Side-chain replacements in a nanobody against a putative methyltransferase

The target was a putative methyltransferase from Clostridiaceae, or possibly one domain of it.

Target sequence: MDKITLLKMIYEKESAVNQVDDQNISLEDLISGDRKLRKLISDLQSEQLVQYTNSKITLTNMGKYLAKIL

Starting nanobody, numbered sequentially along the chain: QVQLQESGGGLVQAGGSLRLSCAASGGSLKDAIVAWFRQAPGKAREFAAGISPSGGDTDYEDSVKGRFTISRDNAKNTMYLQMNSLKPEDTAVYYCAAIYIYYGRSTGEYDLDIYWGKGTQVTVSS

All structures and outcomes described here were computed predictions, and none was checked by experiment.

1. Predicted binding verdict, Y110H/I114D in the binder: worsened. In CDR3, Y110 had only grazed target D2, K3 and I4, while I114 had rested against target L49 and M62. The variant could not be placed reliably, so its contacts were unknown. A carboxylate beside two nonpolar side chains was a plausible liability, although the replacements were not separated.

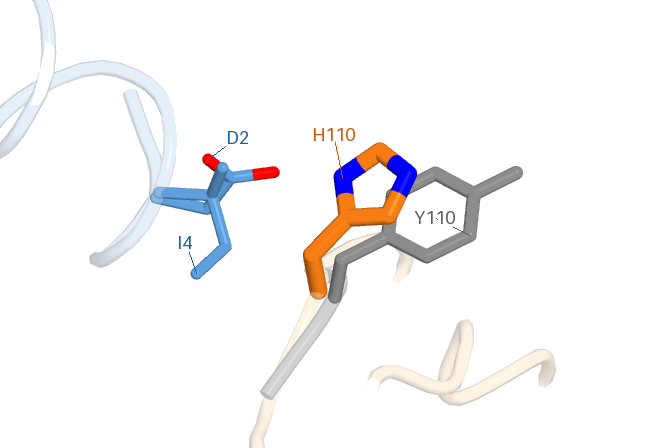
Y110H near target D2 and I4, with the old side chain gray, the new one orange and target residues blue. These views use one predicted model apiece and draw its polar contacts as dashes; the text follows the consensus of the predictions, so the two can differ.

2. Mutant Y110W was classified as affinity-neutral in the prediction. Where tyrosine had made glancing contact, tryptophan lay against target D2 and I4 and formed a backbone hydrogen bond with D2. Target Y65 gained a contact with binder I33 and lost one with binder F37. The closer fit brought no evident net benefit, and the starting design remained the incumbent.

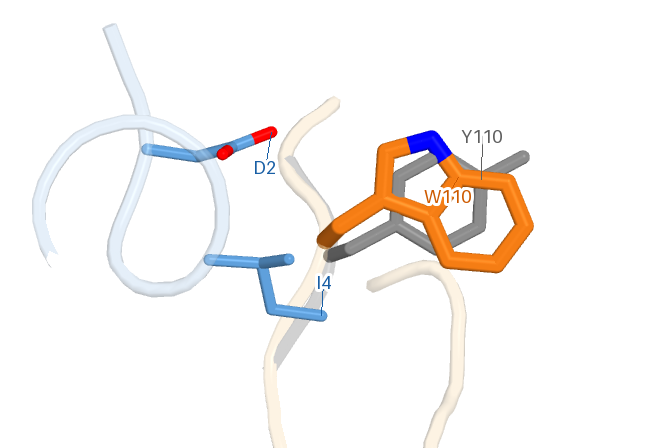
Y110W beside target D2 and I4.

3. With I33A/A97P, predicted affinity was neither raised nor lowered relative to the incumbent. Shortening I33 in CDR1 left only a faint contact with target I69, whereas proline at CDR3 position 97 met target M62 more fully than alanine had. Target Y65 gained a backbone hydrogen bond with binder I51 and lost contact with binder F37. Gains and losses may have cancelled, and neither replacement was kept.

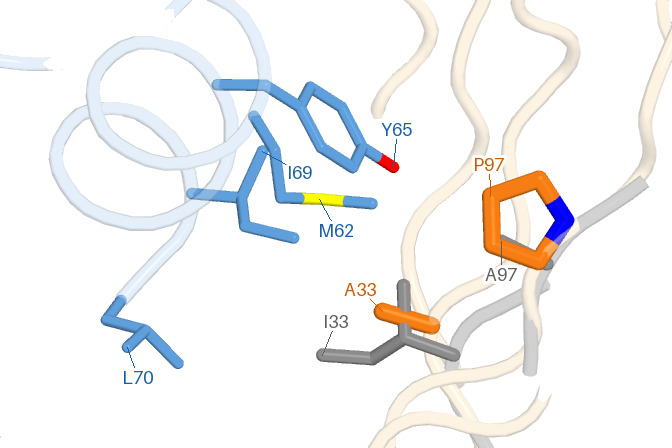
I33A/A97P with target M62, Y65, I69 and L70.

4. Predicted binding held steady with G50D/D111E. In CDR2, aspartate 50 leaned on target Y65 and hydrogen-bonded to it, where glycine had scarcely reached. Binder E111 preserved the salt bridge to target K3 and avoided the like charge of target E47, but gave up its packing against K3. Binder I33 also lost target I69. The incumbent was unchanged.

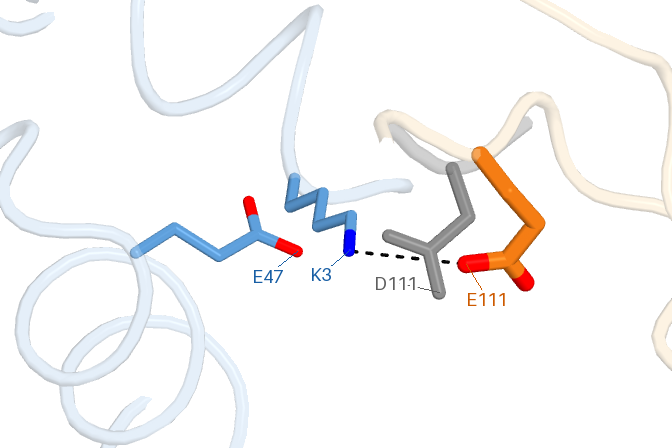
D111E with target K3 and E47.

5. Mutant I99V was classified as affinity-enhancing in the prediction and became the incumbent. Although one carbon smaller, this CDR3 side chain still met target M62 and L66. Elsewhere, binder I33 gained contact with target Y65, and binder I101 with target I4. The smaller residue may have let the neighbouring loops settle against the target helices without sacrificing its own hydrophobic contacts.

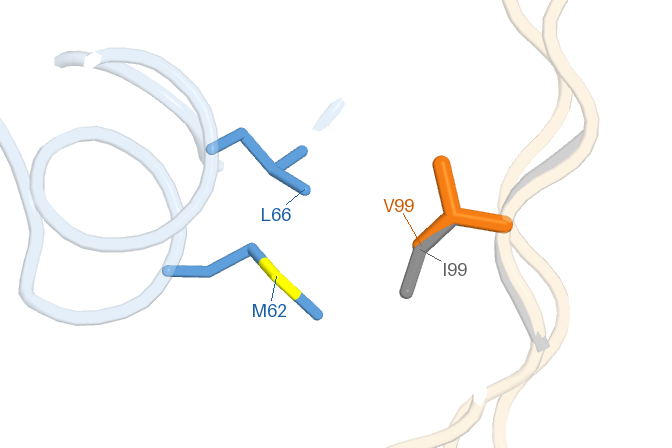
I99V against target M62 and L66.

6. With I33Y/Y110H/D111Y, predicted affinity fell below that of the incumbent. Binder I33 had lain against target Y65 and I69, Y110 had made a backbone hydrogen bond to target D2, and D111 had paired with target K3. No dependable arrangement emerged for the variant. Tyrosine could not reproduce that salt bridge, but the loss could not be assigned to any one replacement.

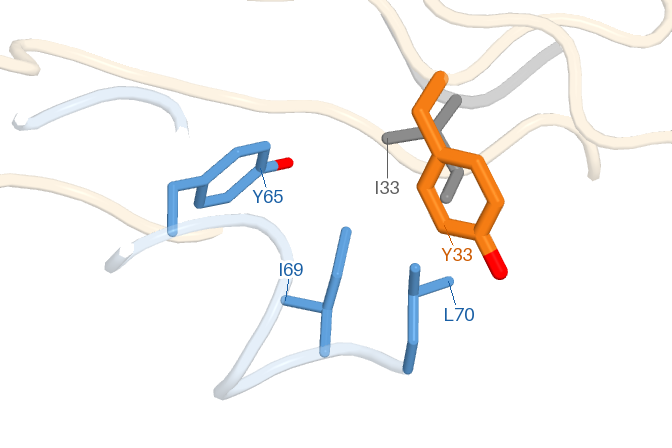
I33Y near target Y65, I69 and L70.

7. Predicted binding verdict, A35V/G50Y/D111E: worsened. Binder A35 and G50 had both been just within reach of target Y65, and D111 had formed a salt bridge with target K3. The new contacts were unresolved. Since glutamate had preserved that bridge in round 4, crowding from the added bulk at positions 35 and 50 seemed the likelier cause.

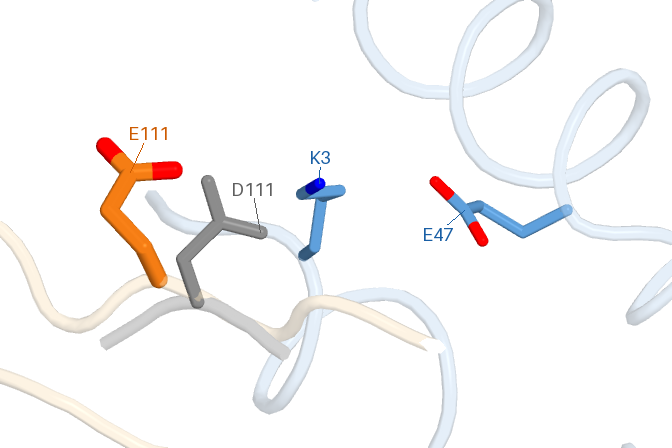
D111E alongside target K3 and E47.

8. Mutant I51V/V99L was predicted to be affinity-reducing. Binder I51 had only brushed target Y65, whereas V99 had sat against target M62 and L66. The variant's position on the target was uncertain. Leucine restored the volume removed in round 5 and branched farther from the backbone, which may have suited this site poorly, although I51V could also have contributed.

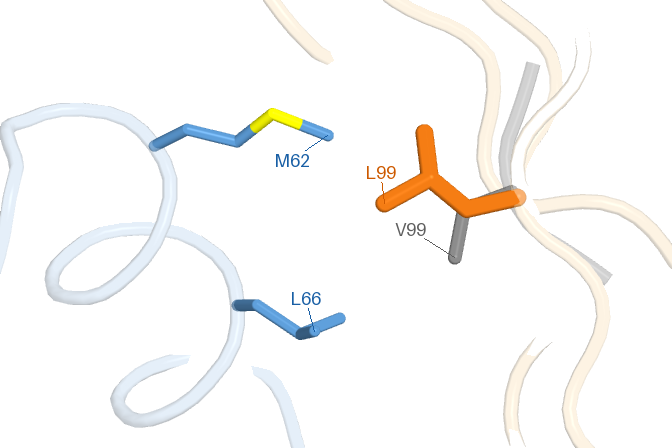
V99L near target M62 and L66.

9. With E109F/D111M/L112K, predicted affinity was greatly lowered. Binder E109 and D111 had formed salt bridges with target K36 and K3, respectively, and L112 had covered target L49. No trustworthy complex was obtained. The replacements removed both acids and put a positive charge at a hydrophobic contact, probably leaving this stretch of CDR3 ill matched to the target's lysines.

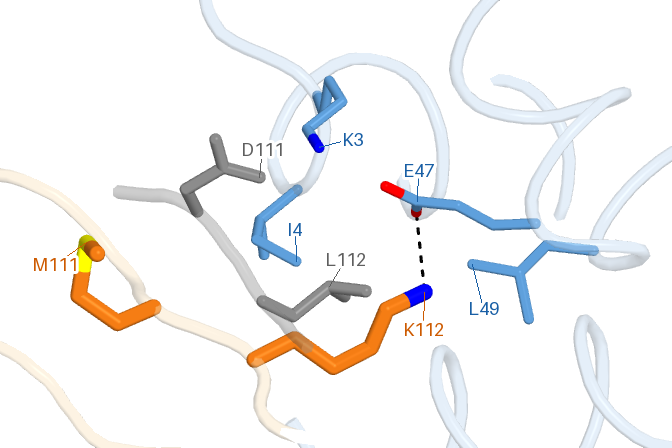
L112K and D111M with target K3, I4, E47 and L49.

10. Predicted binding worsened with V99F/I101V/I114W. All three binder positions had made nonpolar contacts: V99 with target M62 and L66, I101 with target I4 and L70, and I114 with target L49. The variant could not be positioned with confidence. Its new aromatic rings were hydrophobic but may have been too large for the available space, though neither was tried alone.

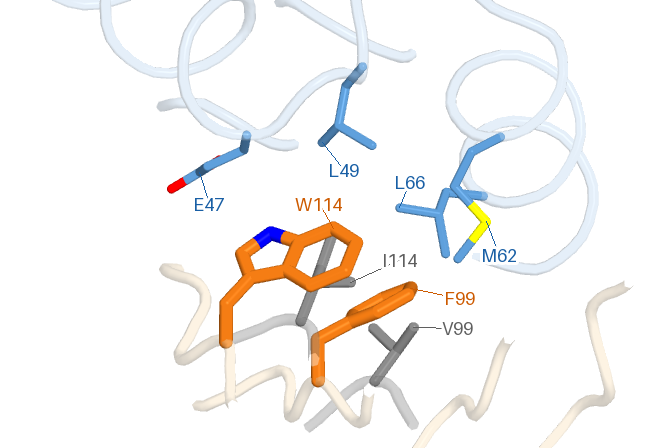
I114W and V99F with target E47, L49, M62 and L66.

11. Mutant I33V was classified as affinity-reducing in the prediction. Isoleucine had spanned target Y65 and I69, and with valine the binding geometry became uncertain. This single replacement showed that position 33 mattered. Lost reach was at best a partial explanation, however, because the still smaller alanine had been tolerated in round 3, alongside A97P and before I99V.

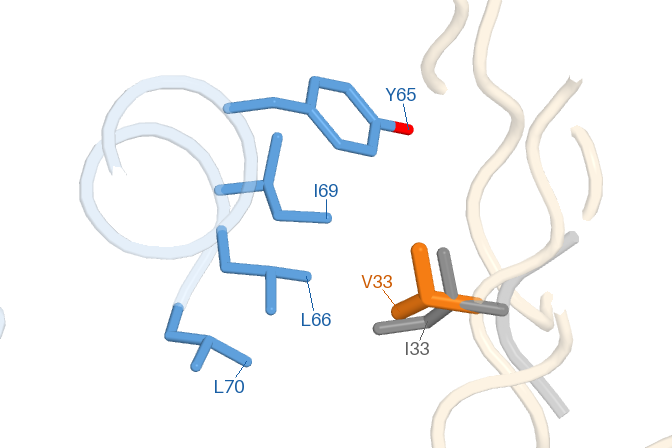
I33V near target Y65, L66, I69 and L70.

12. With I33V/Y110F, predicted affinity was lowered relative to the incumbent. Binder I33 had contacted target Y65 and I69, and Y110 had made a backbone hydrogen bond to target D2, but the fate of these contacts could not be established. Removing the tyrosine hydroxyl did not rescue I33V. The incumbent still carried only I99V.

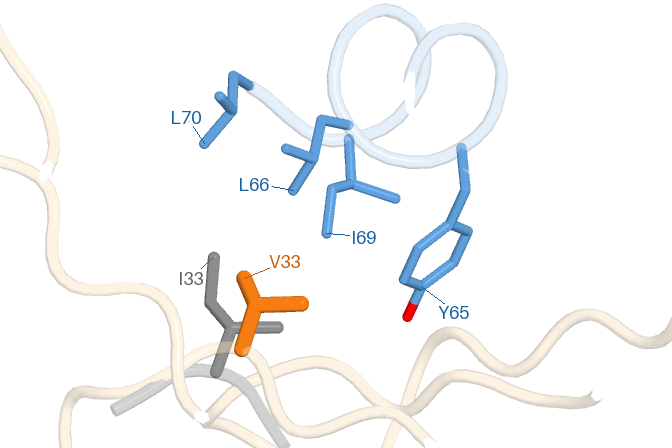
I33V with target Y65, L66, I69 and L70.

13. Predicted binding verdict, L29I/I101V: improved. Position 29 in CDR1 had no persistent target contact before or after. Binder V101 kept target L70 but released target I4, while binder L112 shifted from target L49 to I4, and binder D59 gained a salt bridge with target K68. The contacts at the replaced positions did not explain the gain, which may have come from loop adjustment. Both replacements were carried forward.

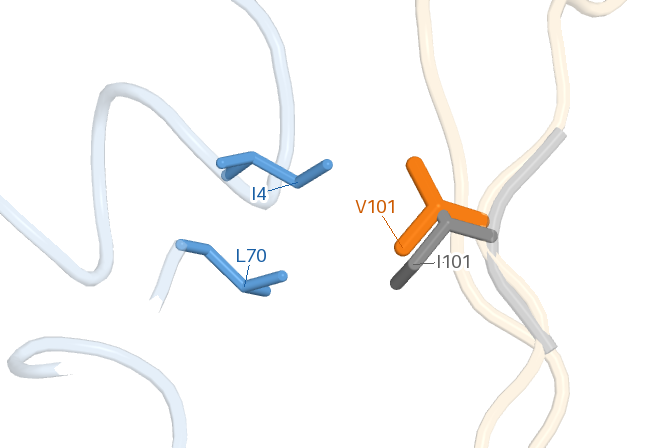
I101V beside target I4 and L70.

14. Mutant T58I/D59Y was predicted to be affinity-enhancing and became the incumbent. In CDR2, position 59 exchanged its salt bridge with target K68 for packing against target Y65, which binder I58 now skimmed. Binder S52 and D57 gained backbone hydrogen bonds to Y65, and framework F47 reached target M62. Binder I33 lost target Y65, and V99 lost target L66, but D111 no longer lay near the like charge of target E47. Gathering CDR2 around the target tyrosine apparently outweighed the loss of an ion pair.

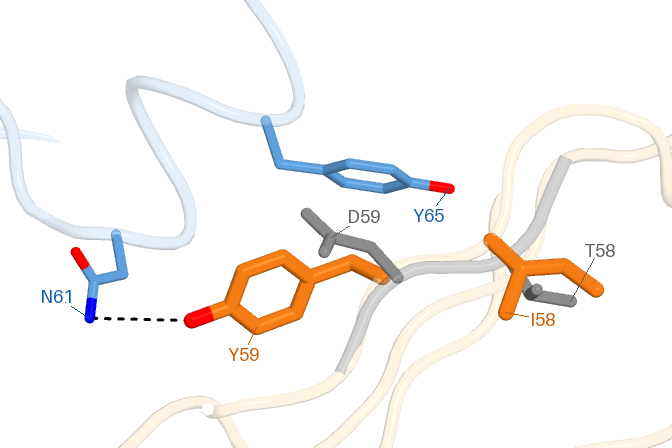
D59Y and T58I with target N61 and Y65, the old binder superimposed on the new pose.

15. With G50V/Y59I/Y110H, predicted affinity dropped far below that of the incumbent. Binder V50 reached target M62 and Y65, I59 still met Y65, and H110 kept the backbone hydrogen bond to target D2 while adding target I4. However, target Y65 lost its contact with binder F47 and its backbone hydrogen bond with binder D57, and binder I33 lost target L66. The new side chains made contacts of their own but may have disturbed the wider fit around Y65.

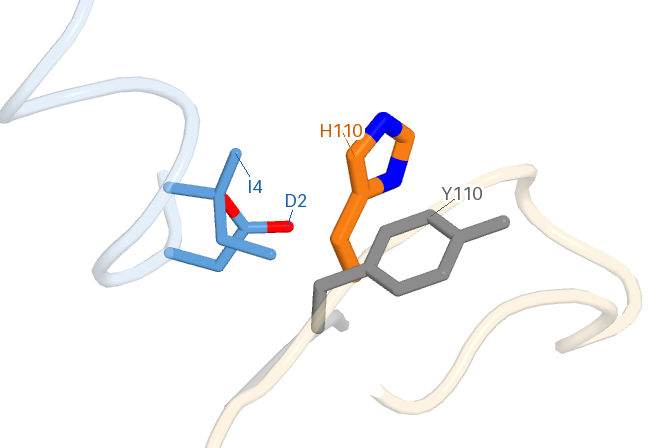
Y110H beside target D2 and I4.

16. Predicted binding improved with V34L/Y110W/I114M, and all three entered the incumbent. Binder W110 retained the backbone hydrogen bond to target D2 and added packing against target I4. The flexible M114 kept target E47 and exchanged target L49 for M62, while position 34 still made no lasting target contact. Binder A35 gained target M62, I51 gained a backbone hydrogen bond to target Y65, and D113 no longer sat near the like charge of target E47. Because Y110W alone had been neutral in round 2, the gain probably depended on its companions or on the intervening replacements.

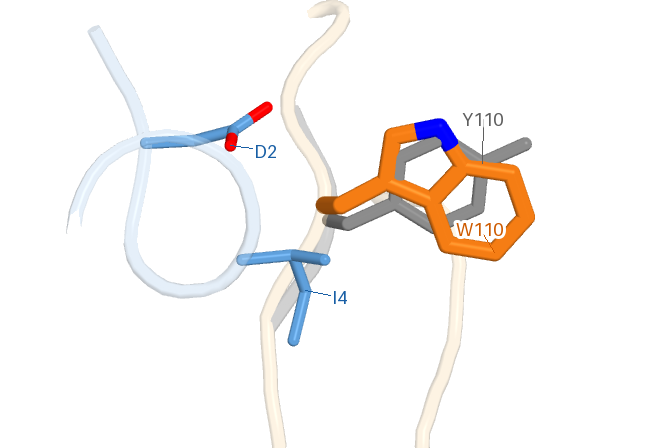
Y110W with target D2 and I4.

17. Mutant G50S/Y59H was classified as strongly affinity-reducing in the prediction. Binder Y59 had hydrogen-bonded to target N61 and lain against target Y65, whereas histidine only grazed target Y65 and I69. Binder S50 gained packing and a hydrogen bond with Y65, and M114 and W116 gained target L66 and M62, respectively. Against this, binder I33, A35 and F47 lost target L66, M62 and N61, respectively. Losing the longer tyrosine was a plausible cause, although G50S could not be excluded.

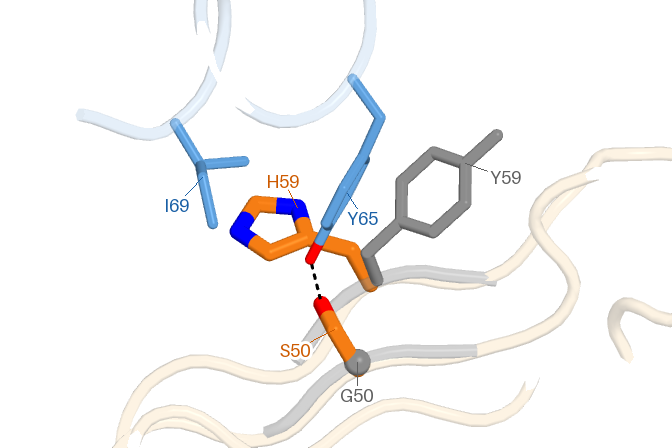
Y59H and G50S with target Y65 and I69, the old binder superimposed on the new pose.

18. With I33W/S52L/W110K, predicted affinity was greatly lowered. Binder I33 had nestled among target L66, I69 and L70, S52 had made a backbone hydrogen bond to target Y65, and W110 had engaged target D2 and I4. The variant yielded no reliable placement. Excess bulk at position 33 and a lysine near target K3 were possible causes that this round could not distinguish.

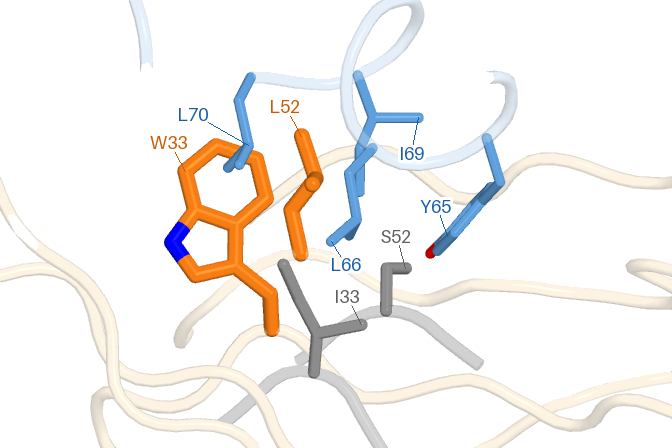
I33W and S52L near target Y65, L66, I69 and L70.

The best design was the incumbent from round 16, carrying L29I/V34L/T58I/D59Y/I99V/I101V/Y110W/I114M. It was predicted to bind far better than the starting nanobody, and its interface was modelled with confidence.

Final sequence: QVQLQESGGGLVQAGGSLRLSCAASGGSIKDAILAWFRQAPGKAREFAAGISPSGGDIYYEDSVKGRFTISRDNAKNTMYLQMNSLKPEDTAVYYCAAVYVYYGRSTGEWDLDMYWGKGTQVTVSS

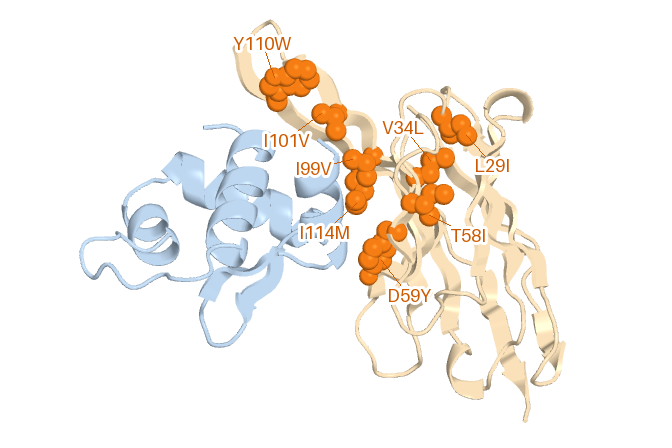
The whole final complex, with the target pale blue, the binder pale orange and side chains that differ from the start as orange spheres.

For this target, the predictions favored moderately sized aliphatic side chains over the hydrophobic helices: binder I33 against target L66, I69 and L70, V101 against target I4 and L70, and M114 against target M62, supported by framework F37 and F47. Valine was preferred at binder position 99. Around target Y65, they favored tyrosine at binder position 59, which also hydrogen-bonded to target N61, together with backbone hydrogen bonds involving binder I51, S52 and D57. In CDR3, they favored acids at 109 and 111 for target K36 and K3, and accommodated tryptophan at 110 against target I4 and leucine at 112 against target L49.

The predictions argued against valine at binder position 33. On the weaker evidence of combined replacements, they also disfavored aromatic rings at 33 or 99, charges at 112 or 114, removal of the acids at 109 and 111, and exchange of Y59 for isoleucine or histidine. No variant that replaced binder G50 improved predicted binding, even when the new side chain added contacts.